# Interface mutations in an antibody Fv designed against a DUF35 protein

A tryptophan on a β-strand, flanked by a leucine–glycine stretch and a polar loop, marked the site on the target, a DUF35 domain-containing protein from a Deltaproteobacteria bacterium. All structures and binding outcomes described here were computed, not measured.

Target sequence: MTGDRPEGDEPPAPEPVADRYYRGVISRVYYGSDSGTLRSEATGREYRFKFPFVEIVGPIPRVDGLREGMAVGFDLGWTSKGIRVTLIRVYD

Starting Fv: VH: QVQLVESGGGLVKPGGSLRLSCAASGFTISKALMSWVRQAPGKGLEWVGRIMNEGGEVTTDYAAPVKGRFTFSRDDSKNTLYLQMSSLKTEDTALYYCTTNDRGNRRAPNSFAYWGQGTLVTVSS VL: DIQMTQSPSSLSASVGDRVTITCRASQSIDILLNWYQQKPGKAPKFLIYAASNLAGGVPSRFRGSGSGTDFTLTISSLQPEDFATYYCQQVLEFPLTFGQGTKVEIK

The two are predicted to dock like this:
């Protein structure tokens, strides 16, 4: 094993592509009630979602296409019961 | 072409009443978050309250200093928001703005994206 | 209620300077913070939403950052038209609350 390059010569990582959604991770899915929670990557704050009040956008636009640990984009909206997730973007 | 035009401000004595109007165009107010924000002369911005539809019902919230004295209502046929003020105090003296959210921006649902020019309320003896 | 505290209350700067304004929430608001610009005699203008996203038509010299309780607004190269008062606002819960404002004056 010869010719190893020093690790310090690696090129810098490419800049991430800008995205218009908040970033989060699905934390719970309750398939029986088409509901769940996600956690903001910025602070770890948990937000609730429930079909049909949440819109799911992506390859499988249904709650049964969501999995705990899945990284998603999301939007928020006010309700009389507090802030809730109104849109989940599932990435390819 | 969202426009908001406030009117109805004026001089009123403490304990008096006044009704402000906010005429909206370029959108349907019953489908938007509508708010009043006030600014006392030389001071900062203070949220007064909001009105919105939620699940087919009209809901409101008010800031504590005005709760019980101020009432929001809408005339949807005229696309106009009203602020009824009663039991006015000198500390209610302010420029009153009508505001609404950008319904097309899903990331800013609780935003004050559009503002009117304001209408001045002066409460003085 | 969530209190929002801005600093400084006012500042003076020259055209071309980098200006930084801070906003602190009394409790975590995640990224649910907006910024507004208000020029003398005018209504406030929506500047930034979700801590870091520019509203439509806002010049790229404006930048917002932060999450949780500590937020900043930066103007990378101050222009004459940036003379204004800037307000932060939390949008996590009612009552919606503003910071007290930061007046930016041109030297």
């Amino acid at each position: 094993m010869t010719g190893d390059r020093p690790e310090g010569d690696e090129p810098p990582a490419p800049e991430p592509v800008a995205d218009r959604y908040y970033r989060g991770v699905i934390s719970r899915v309750y398939y029986g009630s088409d509901s769940g929670t996600l956690r903001s990557e910025a602070t770890g704050r948990e937000y609730r979602f429930k079909f049909p009040f949440v819109e799911i956008v992506g390859p499988i636009p249904r709650v049964d296409g969501l999995r705990e640990g899945m990284a998603v984009g999301f939007d928020l909206g006010w309700t009389s019961k507090g802030i809730r997730v109104t849109l989940i973007r599932v990435y390819d | 072409q969202v426009q908001l035009v406030e009117s109805g401000g004026g001089l009123v004595k403490p304990g008096g009443s006044l009704r402000l109007s906010c005429a909206a165009s370029g959108f349907t107010i019953s489908k938007a978050l509508m708010s009043w924000v006030r600014q006392a002369p030389g001071k900062g911005l203070e949220w007064v309250g909001r009105i919105m539809n939620e699940g087919g019902e009209v809901t409101t919230d008010y800031a504590a200093p005005v709760k019980g004295r101020f009432t929001f209502s809408r005339d949807d046929s005229k696309n106009t928001l009203y602020l009824q003020m009663s039991s006015l105090k000198t500390e209610d003296t302010a420029l009153y703005y009508c505001t609404t959210n950008d319904r097309g921006n899903r990331r800013a649902p609780n935003s004050f994206a559009y503002w009117g020019q304001g209408t001045l309320v002066t409460v003085s003896s | 209620d969530i209190q929002m505290t801005q600093s400084p209350s006012s500042l003076s700067a020259s055209v071309g300077d980098r200006v930084t304004i801070t906003c602190r929430a009394s409790q975590s608001i995640d990224i649910l913070l907006n910024w507004y610009q208000q020029k003398p005699g005018k209504a406030p203008k929506f500047l930034i939403y979700a801590a870091s996203n520019l509203a439509g038509g806002v010049p790229s010299r404006f930048r917002g950052s932060g999450s949780g309780t500590d937020f900043t607004l930066t103007i990378s190269s101050l222009q004459p038209e940036d003379f204004a008062t800037y307000y932060c606002q939390q949008v996590l819960e009612f009552p919606l609350t503003f910071g007290q404002g930061t007046k930016v004056e041109i030297k």

H: and L: denote the binder's heavy and light chains, each numbered sequentially; unprefixed residues belong to the target. Each trial was built on and compared with the reference, the best design up to that point.

## Trial 1. L:Asp30

L:aspartate 30, in CDR-L1, was changed to asparagine. The aspartate had hydrogen-bonded to Ser40, Thr43 and Tyr47. Predicted affinity fell relative to the reference, and the variant could not be placed reliably. Three hydroxyl groups probably suited a charged acceptor better than a neutral amide.

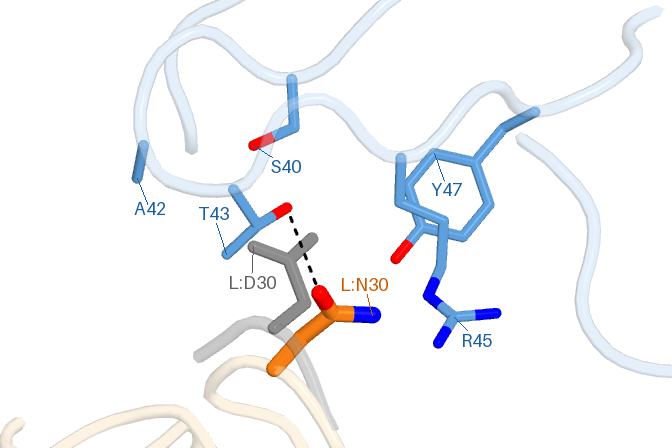
L:aspartate 30 (gray, old) to asparagine (orange, new), with target residues including Ser40, Thr43 and Tyr47 in blue. In every panel, a dashed line is a polar contact in that particular model; the text follows the consensus of the predictions, so the two can differ.

## Trial 2. H:Glu54

H:glutamate 54 (CDR-H2), which lay against Thr79 and Ser80 and hydrogen-bonded to the serine's side chain and backbone, was mutated to leucine. This weakened the modelled interaction and left the binding mode uncertain. Leucine's inability to accept those hydrogen bonds was the likely cause.

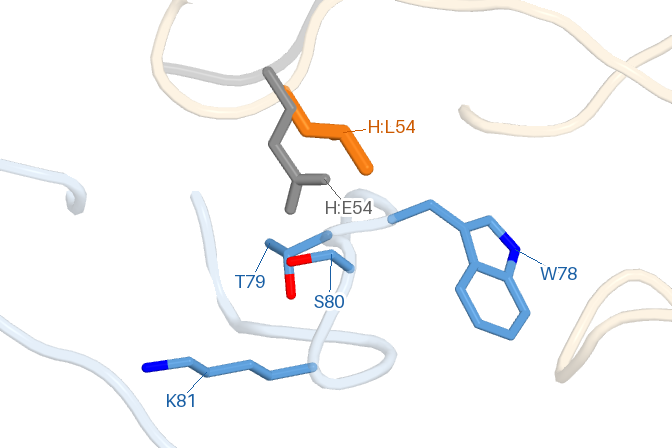
H:glutamate 54 to leucine, overlaid on the earlier pose near Thr79 and Ser80.

## Trial 3. L:Leu92

L:leucine 92 to tyrosine replaced a CDR-L3 side chain resting against Arg45. The variant was expected to come out behind the reference. No dependable complex emerged, perhaps because the larger, rigid ring did not fit.

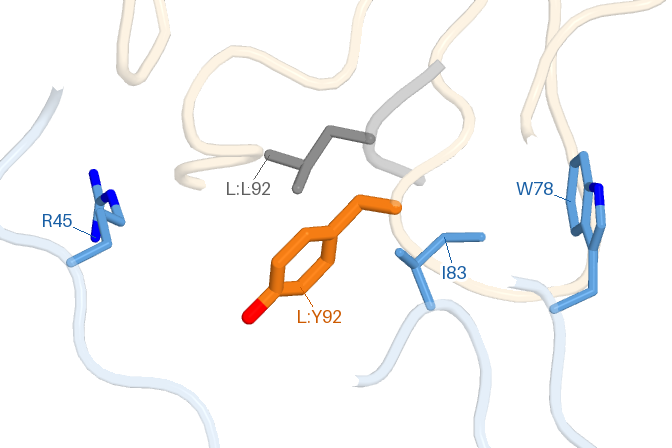
L:leucine 92 to tyrosine, beside Arg45, Trp78 and Ile83.

## Trial 4. L:Asn53

L:asparagine 53 (CDR-L2), which had no persistent target contact, was changed to arginine. Predicted affinity rose sharply, and the variant became the reference. The arginine lay against Tyr22, which L:Leu32 ceased to contact. H:Arg107 gained a salt bridge to Asp75, and L:Asp30 met Arg45. The longer side chain probably helped by reaching an aromatic surface that asparagine could not.

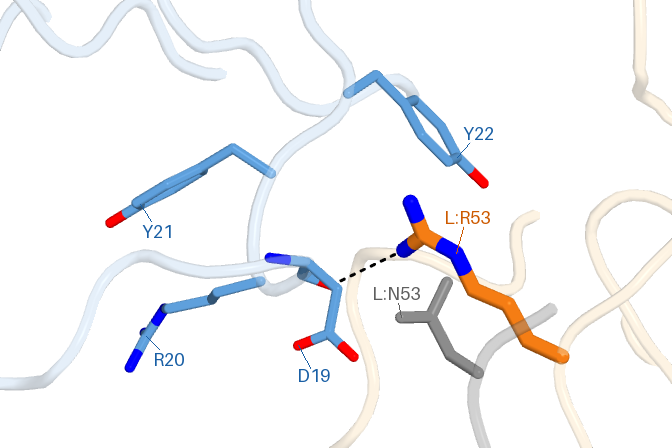
L:asparagine 53 to arginine, near Asp19, Arg20, Tyr21 and Tyr22.

## Trial 5. L:Leu32

L:leucine 32 to valine shortened a CDR-L1 side chain in contact with Leu76. The mutation weakened the computed interaction. Valine only grazed Tyr22, Tyr47 and Leu76, although L:Leu92 gained contact with Ile83. It was apparently too short to fill this largely nonpolar recess.

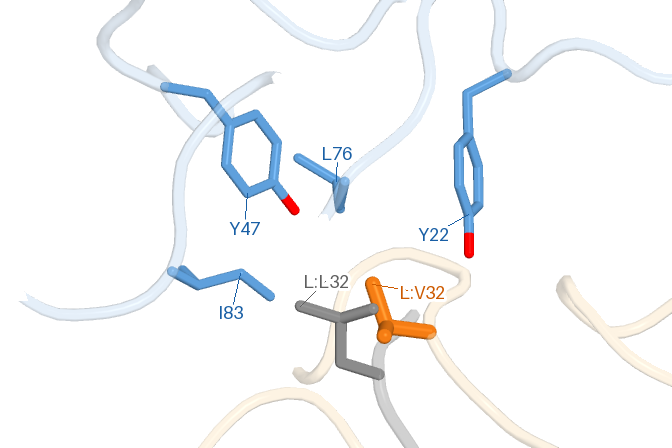
L:leucine 32 to valine, among Tyr22, Tyr47, Leu76 and Ile83.

## Trial 6. L:Ile31

L:isoleucine 31, the adjacent CDR-L1 residue, sat against Tyr22 and was mutated to threonine. The variant was predicted to finish far behind the reference, and its placement was unresolved. A smaller, polar side chain presumably covered the tyrosine ring poorly.

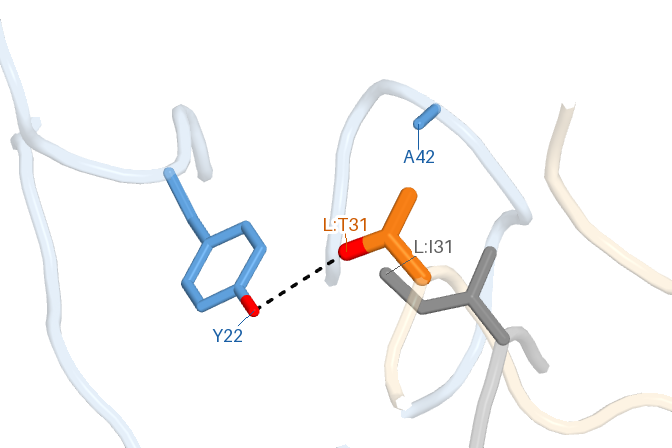
L:isoleucine 31 to threonine, beside Tyr22 and Ala42.

## Trial 7. H:Glu54 and L:Asp30

H:glutamate 54 to lysine was combined with L:aspartate 30 to lysine. The glutamate had hydrogen-bonded to Ser80, and the aspartate to Ser40, Thr43 and Tyr47. Modelled affinity fell steeply, and no reliable arrangement was found. Neither lysine could accept these bonds, and L:Lys30 may also have repelled Arg45, but their separate effects were unknown.

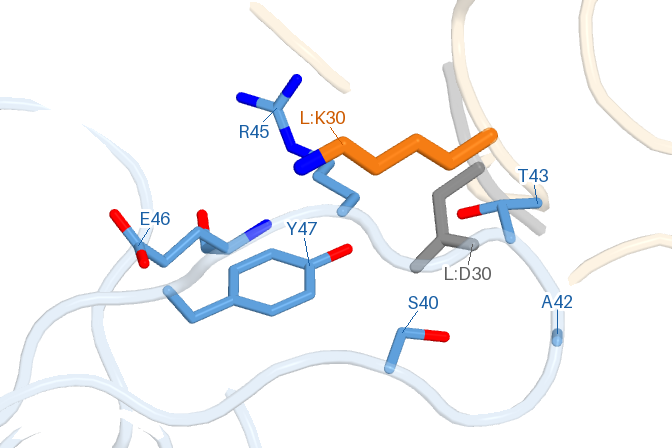
L:aspartate 30 to lysine, overlaid on the earlier pose near Ser40, Thr43, Arg45 and Tyr47.

## Trial 8. L:Ser28

L:serine 28 (CDR-L1), which only brushed Arg45, was changed to glycine. This greatly weakened the predicted interaction and left the complex poorly defined. So marginal a contact did not explain the loss; glycine may have loosened the loop carrying L:Asp30.

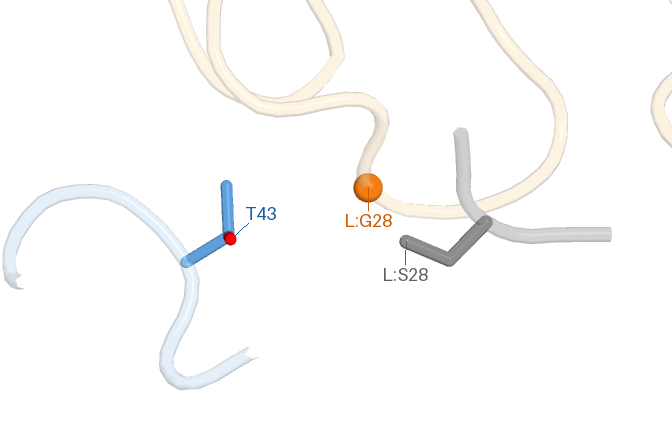
L:serine 28 to glycine, with Thr43.

## Trial 9. L:Arg53

L:arginine 53 to glycine removed the side chain lying against Tyr22. The variant was expected to trail the reference. Glycine made no lasting contact, and the salt bridges from H:Arg106 to Glu55 and H:Arg107 to Asp75 disappeared. As with asparagine, insufficient reach was the probable explanation.

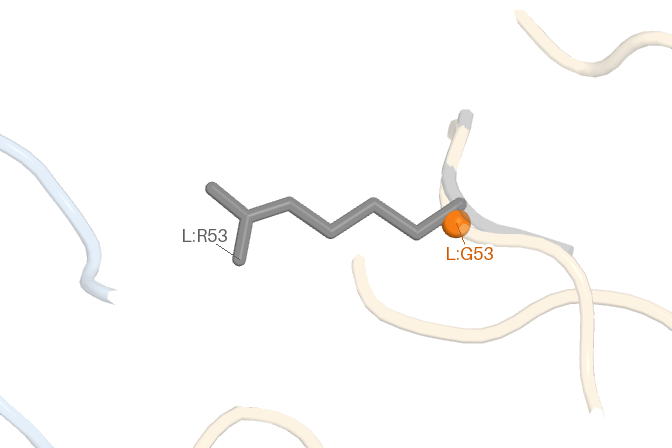
L:arginine 53 to glycine, with the old binder overlaid on the new pose and no target residue close enough to draw.

## Trial 10. L:Phe94

L:phenylalanine 94, a CDR-L3 partner of Trp78, was mutated to leucine. Computed affinity dropped substantially, with no trustworthy binding mode. Hydrophobicity alone seemed insufficient here, suggesting that the indole favored a broad aromatic partner.

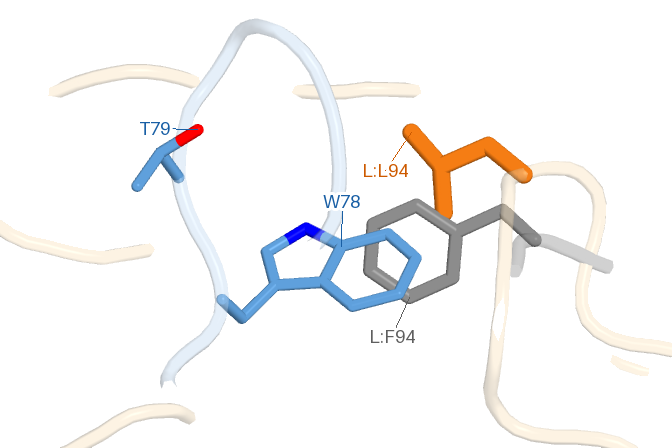
L:phenylalanine 94 to leucine, beside Trp78 and Thr79.

## Trial 11. H:Arg107 and L:Leu96

H:arginine 107 to tryptophan (CDR-H3) accompanied L:leucine 96 to isoleucine (CDR-L3). The arginine had contacted Arg20 and Tyr21, made backbone hydrogen bonds with Arg20 and Tyr22, and paired with Asp75; the leucine had touched Trp78. The predicted interaction was essentially unchanged, and the reference was retained.

The tryptophan kept contact with Arg20 and Tyr21, and the isoleucine with Trp78. The arginine's polar bonds were lost, as was the H:Arg106 bridge to Glu55. Either these bonds contributed little or the new side chains compensated.

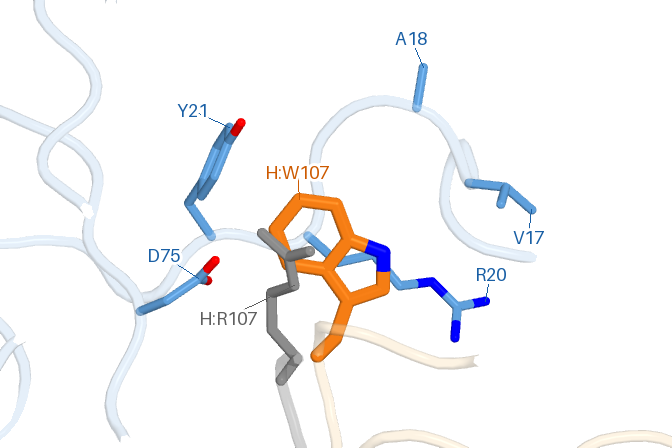
H:arginine 107 to tryptophan near Arg20, Tyr21 and Asp75, with the old binder overlaid on the new pose.

## Trial 12. H:Asn110

H:asparagine 110 (CDR-H3), which rested against Trp78, was changed to leucine. The variant came out ahead in the prediction and became the reference. Leucine spanned Leu76, Gly77 and Trp78, while H:Met52 gained contact with Thr79. A nonpolar side chain probably matched this hydrophobic stretch better than an amide.

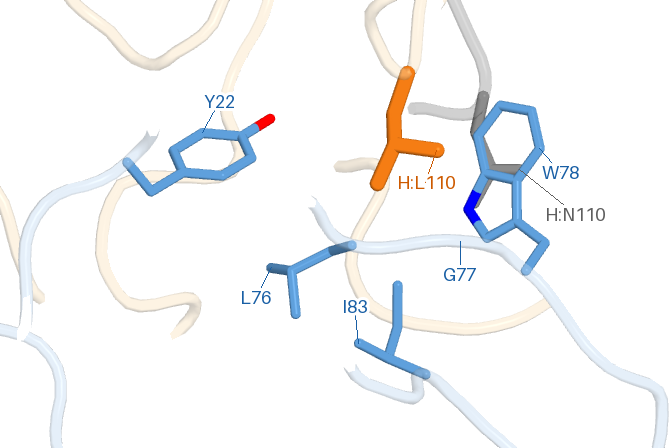
H:asparagine 110 to leucine near Leu76, Gly77 and Trp78, with the old binder overlaid on the new pose.

## Trial 13. L:Tyr49 and L:Phe94

L:tyrosine 49 to isoleucine, in the framework, was paired with L:phenylalanine 94 to leucine. The tyrosine had skimmed Arg20, and the phenylalanine had met Trp78. Predicted affinity fell. The Fv shifted, and neither new residue held a target contact. This agreed with trial 10, although the framework mutation's share was not isolated.

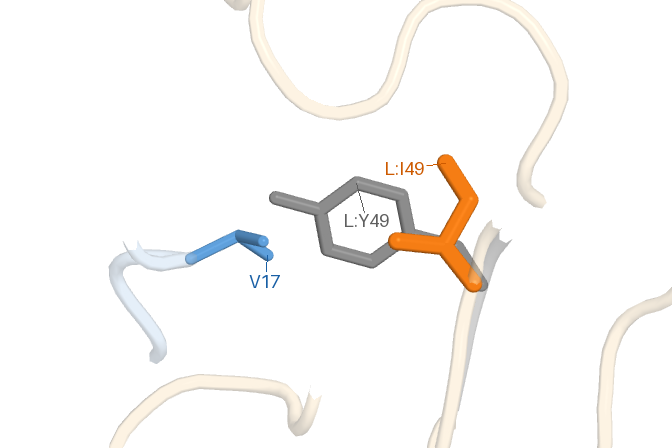
L:tyrosine 49 to isoleucine near Val17, with the old binder overlaid on the new pose.

## Trial 14. H:Ser111 and L:Ala50

H:serine 111 to leucine (CDR-H3) was combined with L:alanine 50 to asparagine (CDR-L2). The serine had lightly touched Trp78, and the alanine had abutted Tyr22. Together, the mutations severely weakened the modelled interaction.

The leucine found no stable contact, while the asparagine hydrogen-bonded to the Leu76 backbone in a displaced complex. L:Ile31, L:Ser52 and L:Arg53 gained contacts, but H:Leu33 lost Trp78, and H:Met52 and H:Glu54 lost Thr79. Added bulk at either position may have pushed the heavy chain out of place.

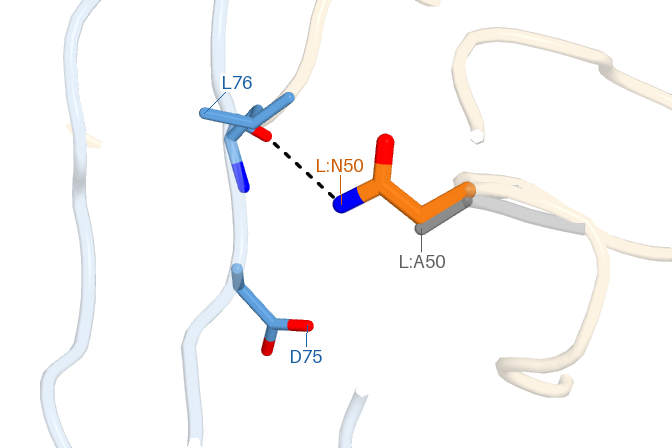
L:alanine 50 to asparagine near Asp75 and Leu76, with the old binder overlaid on the new pose.

## Trial 15. H:Phe112 and L:Ile31

H:phenylalanine 112 to leucine (CDR-H3) accompanied L:isoleucine 31 to leucine. The original residues had contacted Trp78 and Tyr22, respectively. The variant was expected to outperform the reference and replaced it.

H:Leu112 had no consistent contact, whereas L:Leu31 reached both Tyr22 and Ala42. L:Arg53 exchanged hydrogen bonds to the Arg20 and Tyr21 backbone for a salt bridge to Glu15, and H:Met52 lost Thr79. The wider nonpolar contact and new charge pair may have helped, but neither mutation could be credited alone.

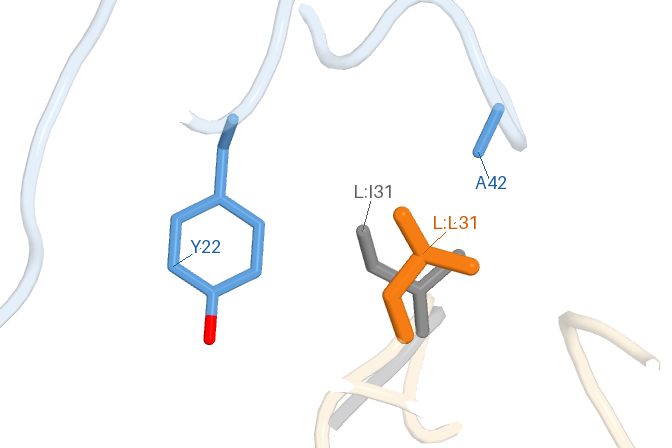
L:isoleucine 31 to leucine, beside Tyr22 and Ala42.

## Trial 16. H:Arg50 and H:Leu110

H:arginine 50 to aspartate (CDR-H2) was paired with H:leucine 110 to aspartate. The arginine had grazed Ser80, and the leucine had covered Leu76, Gly77 and Trp78. Predicted affinity fell sharply, and the Fv could not be positioned with confidence. Burying a carboxylate against that hydrophobic stretch was probably costly, though the charge reversal at H:50 may also have contributed.

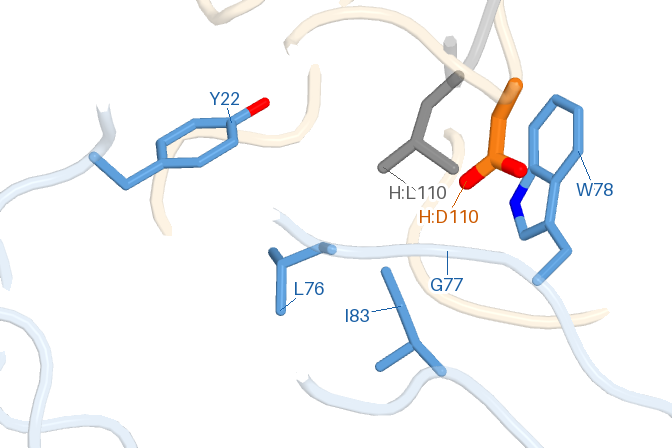
H:leucine 110 to aspartate, overlaid on the earlier pose near Leu76, Gly77 and Trp78.

## Final design and target preferences

The best design came from trial 15 and carried L:Leu31, L:Arg53, H:Leu110 and H:Leu112. Its interface was confidently modelled, and it was predicted to bind far better than the starting Fv.

Final Fv: VH: QVQLVESGGGLVKPGGSLRLSCAASGFTISKALMSWVRQAPGKGLEWVGRIMNEGGEVTTDYAAPVKGRFTFSRDDSKNTLYLQMSSLKTEDTALYYCTTNDRGNRRAPLSLAYWGQGTLVTVSS VL: DIQMTQSPSSLSASVGDRVTITCRASQSIDLLLNWYQQKPGKAPKFLIYAASRLAGGVPSRFRGSGSGTDFTLTISSLQPEDFATYYCQQVLEFPLTFGQGTKVEIK

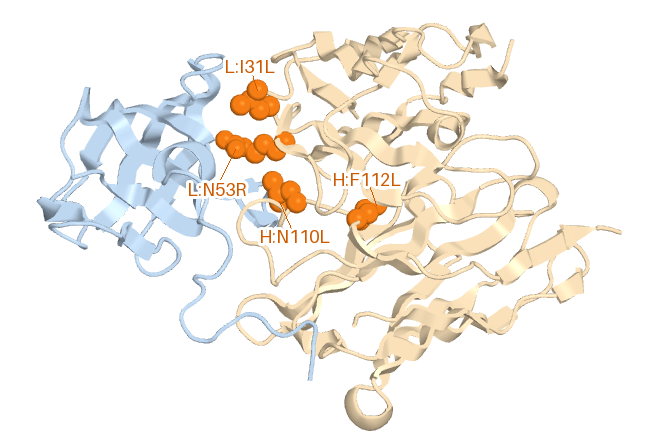
The final complex, with the target pale blue, the binder pale orange and side chains differing from the start as orange spheres.

The predictions favored a nonpolar enclosure for Trp78, formed by H:Leu33, H:Leu110, L:Val91, L:Phe94 and L:Leu96, with an aromatic ring at L:94 and leucine at H:110. Around Tyr22 and Leu76, they favored leucine-sized hydrophobes at L:31 and L:32. Arginine at L:53, which ultimately paired with Glu15 and hydrogen-bonded to the Asp19 backbone, gave the largest predicted gain. Two carboxylates were also preferred: L:Asp30 for Ser40, Thr43 and Tyr47, and H:Glu54 for Ser80.

The predictions disfavored replacing either carboxylate, shortening L:31, L:32 or L:53, and introducing glycine at L:28, tyrosine at L:92 or leucine at L:94. Paired mutations argued more tentatively against added bulk at L:50 and H:111 and against aspartate at H:50 and H:110.